Scientist: How does the starting nanobody sit on its target, a bacterial DUF523 domain-containing protein? Numbering is sequential along each chain.

Target: MITVSACLCGVNCRYDGRNSYHNALMEKLASEDFLPVCPEVLGGLSVPRTPARIIGGTGYNVLKGTARVINDKGRDVTGAFLKGAFAVLAILQEHSVSRCYVKDKSPSCGFGKGSLANNRITGVCSALLDQKGIQVIEIPSEK

Nanobody: DVQLQASGGGSVQAGGSLRLSCVASQNISDFFLMGWYRQVPGSQRERVALIIENFIKYAGSVEGRFTISRDNAKNSIYLQMNNLKPEDSAVYYCRAYGIGSYWGQGTQVTVSS

Predicted structure:
Amino acid sequence: MITVSACLCGVNCRYDGRNSYHNALMEKLASEDFLPVCPEVLGGLSVPRTPARIIGGTGYNVLKGTARVINDKGRDVTGAFLKGAFAVLAILQEHSVSRCYVKDKSPSCGFGKGSLANNRITGVCSALLDQKGIQVIEIPSEK
Amino acid sequence: DVQLQASGGGSVQAGGSLRLSCVASQNISDFFLMGWYRQVPGSQRERVALIIENFIKYAGSVEGRFTISRDNAKNSIYLQMNNLKPEDSAVYYCRAYGIGSYWGQGTQVTVSS
């Protein structure tokens, strides 16, 4: 079984209440058994919600306690991001998932491990899954 | 804390129909994902259908025959099962994902050939 960031599947779970439906990925996975997940909603955050970003590092630093996730109104939402990341991990472990597709440029789902590009983000959830040996595949937005 | 009550199972001849209901103890809009699973004794639970807001996905073996739906006002999801086959015989469970993961009690479906 595979998991996919829910917004890539057309679920309206983005911070603005929209989705990021990815035509090529959905065609590729048309006959696959996959489960949509959204770490931010699973962590108790609403739709819509105030956008957030990681302050003080990457998702790996958030997991260590040396960075935080702060929304655009200055509220600390680190707890919700961590709760959501562990909720996703629990789902993946229950279904013996070893591979997941994640949206780029997300403080939860971005995965820029090993990249020297300055615009790449490794989100809290993707960092956790990577540390647990789950293959994380980042899907860039369609043009 | 969260309770899911599944009902509507029973015995039916092949080709018949049944409608399963699952009532939640809280607003189903608070869950990210809800769905139906089934289990034959000695096997692991199999996902039959899932619903997330405007997204629905079925197992290939039931697509075209089963329909999942939700009614937020009644805190319920449903599974309409048409053209039932003996291989659809199982205990059916509803499930919800939110901050936690929850299972309903099973309801038995038996399809006679």

Colleague: Binder F32 nestles among target A6, P36, V37, C38, V41 and L42, while CDR2 covers target V11, F34 and P36. Binder R47 and R95 form salt bridges with target D33 and E94, respectively. All structures and binding effects here are predictions, not experimental findings.

Scientist: The first trial makes binder mutations F32Y and F55R. F32 occupies that pocket, and F55 rests against target C9, V11, F34 and P36. What happens?

Colleague: The model finds binding less likely, so the start remains the incumbent. No reliable placement emerges; these largely nonpolar patches may disfavor added polarity.

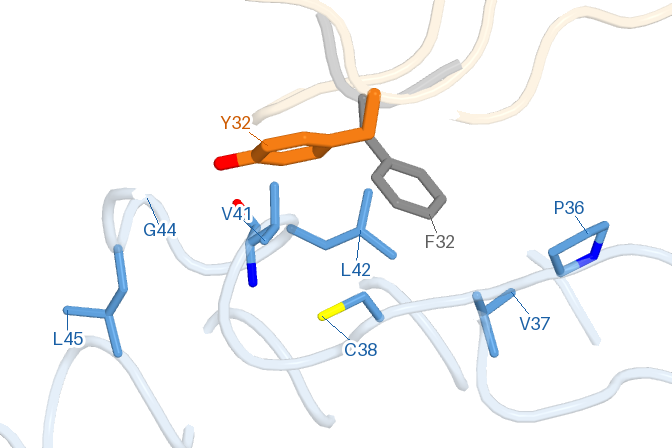
F32Y overlaid on the earlier pose near target V37, C38 and L42, with the old side chain gray, the new orange and the target blue. In every panel, a dashed line is a polar contact in that particular model; a bond that most other predictions lack is treated as absent in the text.

Scientist: What about R95N with I99L in CDR3? R95 pairs with target E94, and I99 touches target G44.

Colleague: This is far more likely to bind, by the model, and becomes the incumbent. N95 has no stable contact and L99 only grazes the target, but binder S101 and W103 hydrogen-bond to target E94, and binder Y37 meets target H95. That rearrangement may explain the gain.

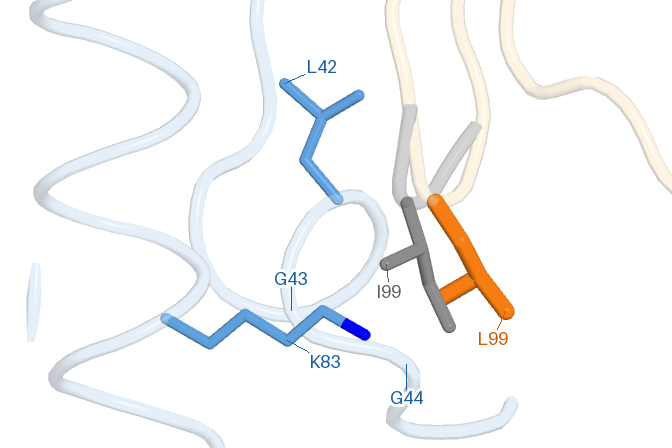
I99L beside target L42, G43, G44 and K83.

Scientist: And F32Y with G98S? F32 now contacts target V37, C38, V41 and L42; G98 brushes that leucine.

Colleague: Predicted binding becomes less likely. Y32 hydrogen-bonds to the target backbone at P36 and C38, but S98 finds no lasting partner. Lost contacts with target V11 and H95 may outweigh the new bonds.

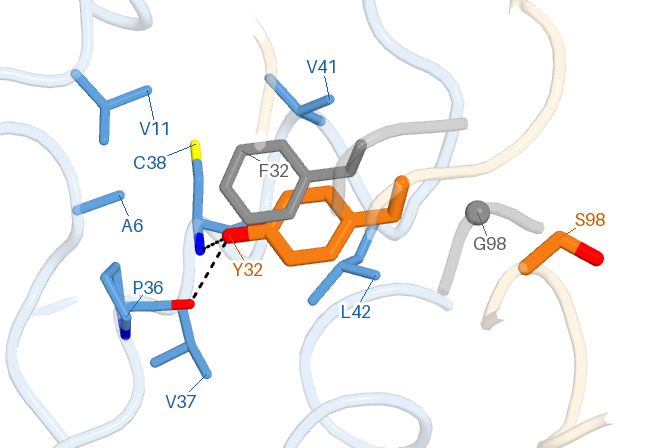
F32Y and G98S, with target P36, C38 and L42.

Scientist: Suppose F32Y, in the same pocket, comes with L99A. L99 skims target L42, G43, G44 and K83.

Colleague: The model makes that pair far less likely to bind. Y32 again bonds to backbone, and A99 holds nothing steadily. Packing shifts, with binder I52 leaving target V11 and binder Y37 leaving target H95, perhaps the source of the cost.

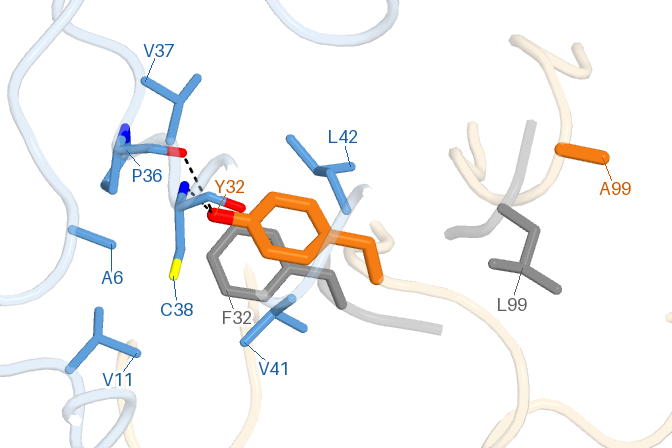
F32Y and L99A, with target V11, P36 and L42.

Scientist: What does F32Y do alone, replacing the CDR1 ring against target V37, C38, V41 and L42?

Colleague: Binding is far less likely in the prediction. Tyrosine keeps those neighbors and adds bonds to the target backbone, yet binder L33, Y37 and L50 lose packing. Satisfying the hydroxyl may pull the wider interface out of register.

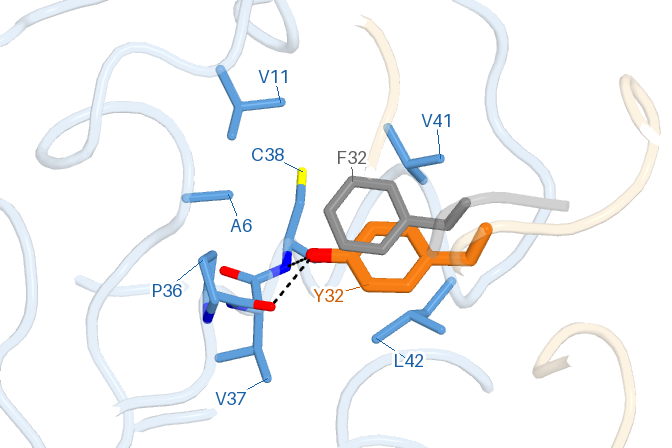
F32Y among target P36, V37, C38, V41 and L42.

Scientist: And F32Y with I52A? In CDR2, I52 lies against target V11 and P36.

Colleague: By the model, this is about as likely to bind as the incumbent, which stays. A52 keeps target V11, Y32 reaches target A6 and V11, and binder L33 moves from target L35 to P36. The smaller residue may make room for tyrosine.

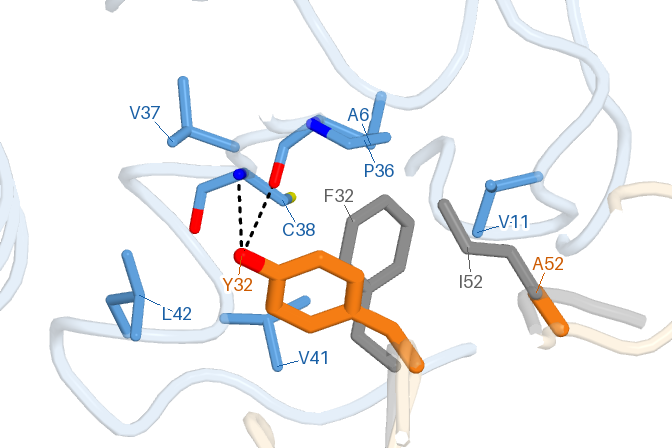
F32Y and I52A near target A6, V11 and C38, with the old binder overlaid on the new pose.

Scientist: How about G98S alone, where glycine just reaches target L42?

Colleague: It lowers the computed likelihood of binding. Serine lightly touches target L42 and A87, and binder F32 regains target P36. These contacts don't explain the decline.

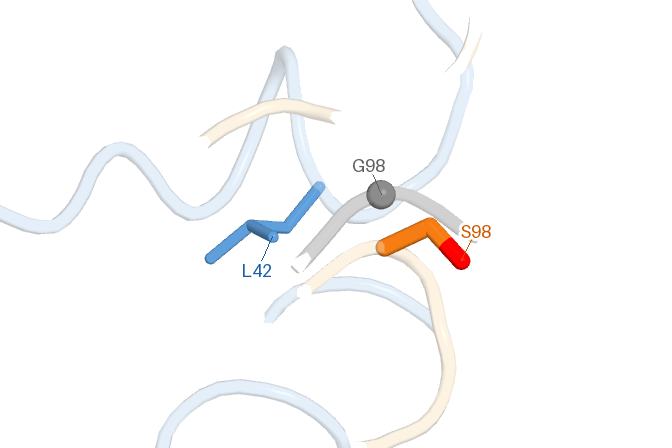
G98S beside target L42.

Scientist: And I52A alone, shortening the side chain against target V11 and P36?

Colleague: That design is much less likely to bind, the model says. A52 retains only target V11, binder F32 loses target L42, and binder Y97 and S101 lose hydrogen bonds to target E94. Isoleucine seems to brace this incumbent's arrangement.

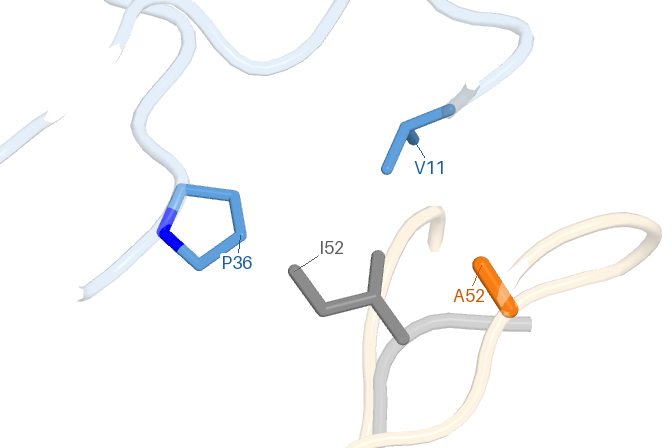
I52A beside target V11 and P36.

Scientist: Next come K57Y and L99Y. K57 bonds to target E32's backbone and leans on target F34; L99 grazes the target around G44.

Colleague: The predicted chance of binding falls sharply, and the placement is uncertain. Rigid rings may fit these sites poorly, though either mutation could be responsible.

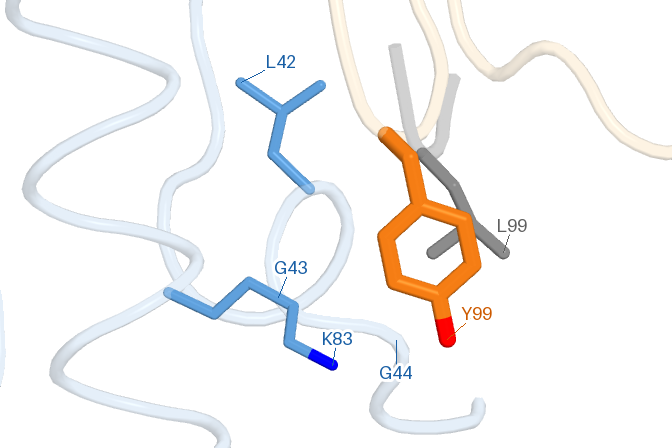
L99Y with target L42, G43, G44 and K83.

Scientist: What if I52A accompanies N95R? I52 contacts target V11 and P36, while N95 has no steady partner.

Colleague: Together they are more likely to bind, by the model, giving a new incumbent. R95 restores the salt bridge to target E94, and binder A52 and F32 both touch target V11. Since I52A alone costs hydrogen bonds to target E94, arginine plausibly supplies the anchor that alanine needs.

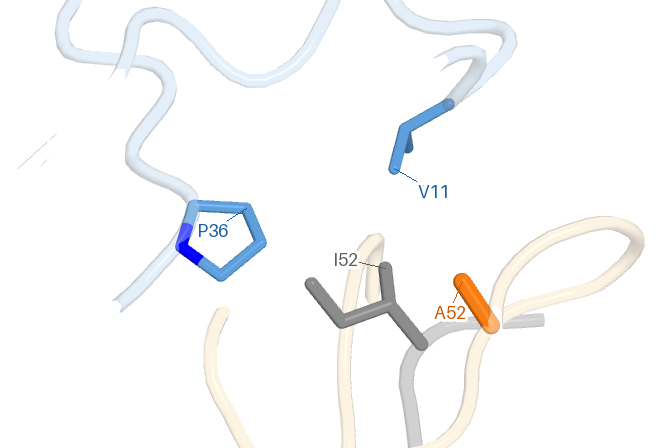
I52A with target V11 and P36.

Scientist: From there, what about N54H and R95Y? N54 brushes target G10, N12 and N19, and R95 holds its salt bridge.

Colleague: Binding becomes far less likely, and the model settles on no dependable arrangement. Tyrosine cannot replace arginine's charge, a plausible cause, although histidine's effect isn't isolated.

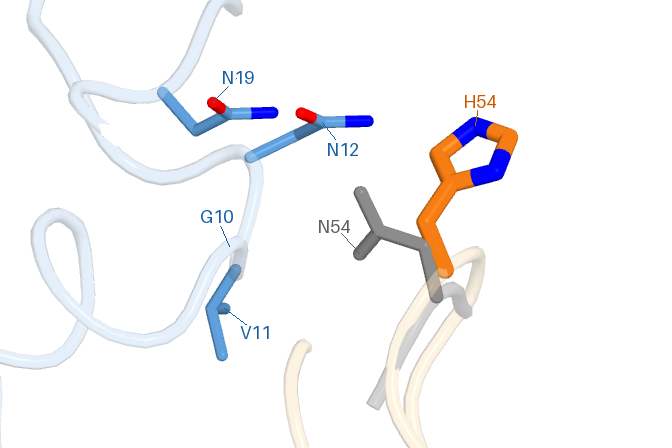
N54H near target G10, N12 and N19.

Scientist: And G98N? The glycine sits lightly against target V41 and L42.

Colleague: The model rates it much less likely to bind. Asparagine grazes the same residues, but binder L99 loses its backbone bond to target V41, and binder F32 loses target A6 and V11. A side chain here probably disturbs the loop's close approach.

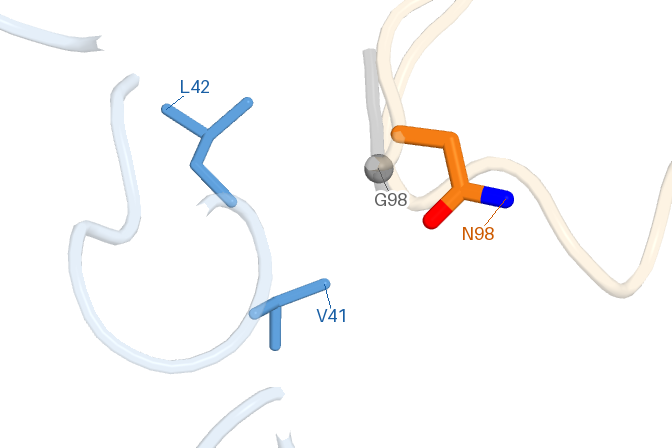
G98N beside target V41 and L42.

Scientist: Take K57V with G100L. K57 touches target F34 and bonds to the target backbone at A30 and E32; G100 shares a backbone hydrogen bond with target L42.

Colleague: This variant is predicted to be far less likely to bind, with no trustworthy placement. Valine lacks lysine's reach and hydrogen-bonding amine, and leucine may restrict the CDR3 backbone.

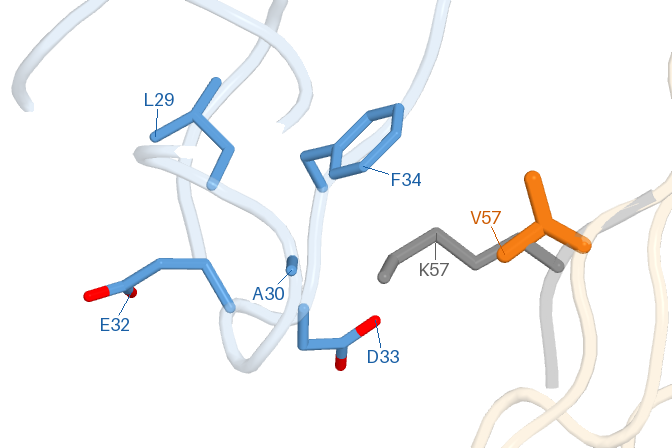
K57V near target A30, E32 and F34.

Scientist: What of Y97K with G100S? Y97 lies on target L35 and I91, and G100 has that backbone bond.

Colleague: The modelled likelihood of binding drops steeply, leaving the contacts unclear. Lysine may suit that greasy patch poorly, or losing glycine may distort the loop.

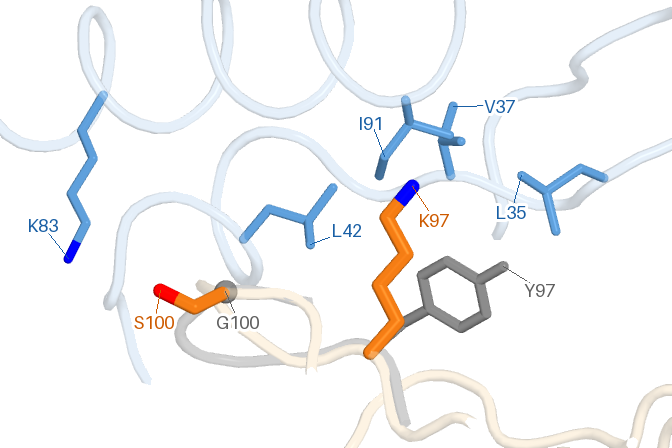
Y97K and G100S overlaid on the earlier pose, with target L35, L42 and I91.

Scientist: How do N54L and G98V fare? N54 skims target G10, N12 and N19, and G98 skims target V41 and L42.

Colleague: They leave the design far less likely to bind, by the model. The light contacts persist and others appear, but binder L99 loses its backbone bond to target V41. The resemblance to G98N suggests valine contributes.

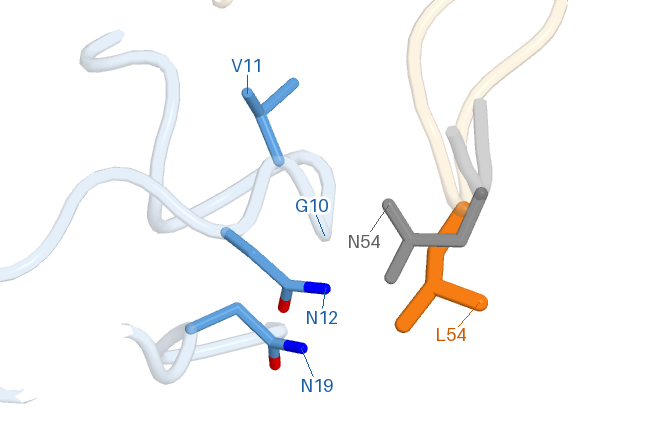
N54L near target G10, N12 and N19.

Scientist: And L99A alone? L99 rests on target G44, besides bonding to target V41 through its backbone.

Colleague: The model finds it more likely to bind, and it becomes the incumbent. A99 only brushes target V41, L42 and G44, while binder G98 gains a backbone hydrogen bond with target L42. Less bulk may let the backbones align.

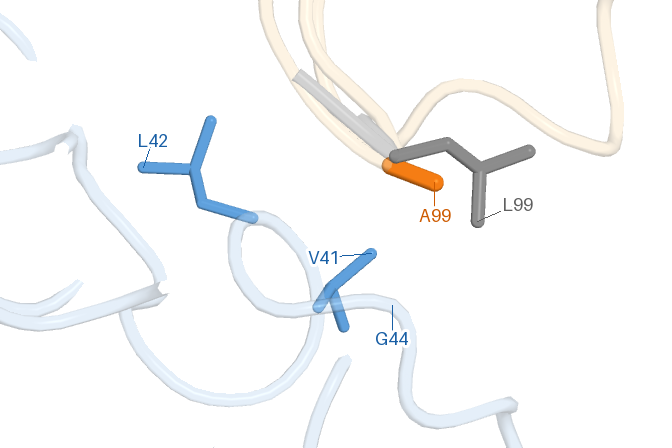
L99A beside target V41, L42 and G44.

Scientist: Which design is best overall?

Colleague: That one, differing from the start by I52A and I99A. By the model, it is far more likely to bind than the start, with a confidently predicted interface.

Its sequence: DVQLQASGGGSVQAGGSLRLSCVASQNISDFFLMGWYRQVPGSQRERVALIAENFIKYAGSVEGRFTISRDNAKNSIYLQMNNLKPEDSAVYYCRAYGAGSYWGQGTQVTVSS

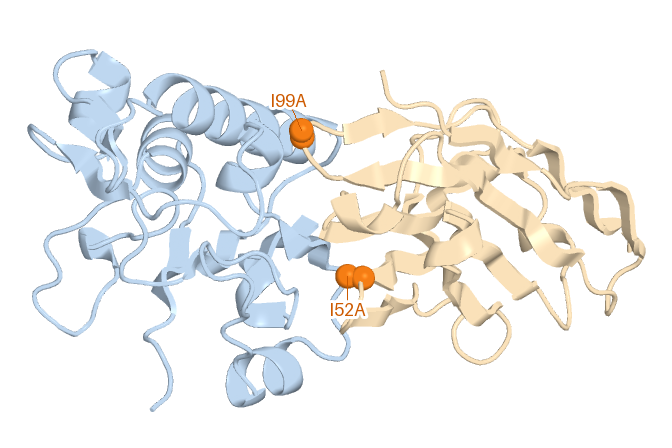
The final complex, with the target pale blue, the binder pale orange and side chains that differ from the start as orange spheres.

Scientist: So what does this target want from a binder?

Colleague: The predictions favor aromatic packing: binder F32 in the pocket around target V37 and L42, binder F55 on target F34 and P36, and binder Y97 on target L35 and I91. Long, positive side chains add anchors, with binder R47 and R95 pairing with target D33 and E94, and binder K57 reaching the target backbone. A small-residue stretch, binder G98, A99 and G100, allows backbone bonding to target L42.

Context matters: binder A52 is favored alongside R95, but costly when introduced alone with N95. The predictions argue against replacing binder G98 and against tyrosine at binder position 32, which at best breaks even. Replacing binder N54, F55, K57, Y97 or G100 also looks unfavorable, though that evidence comes only from paired mutations.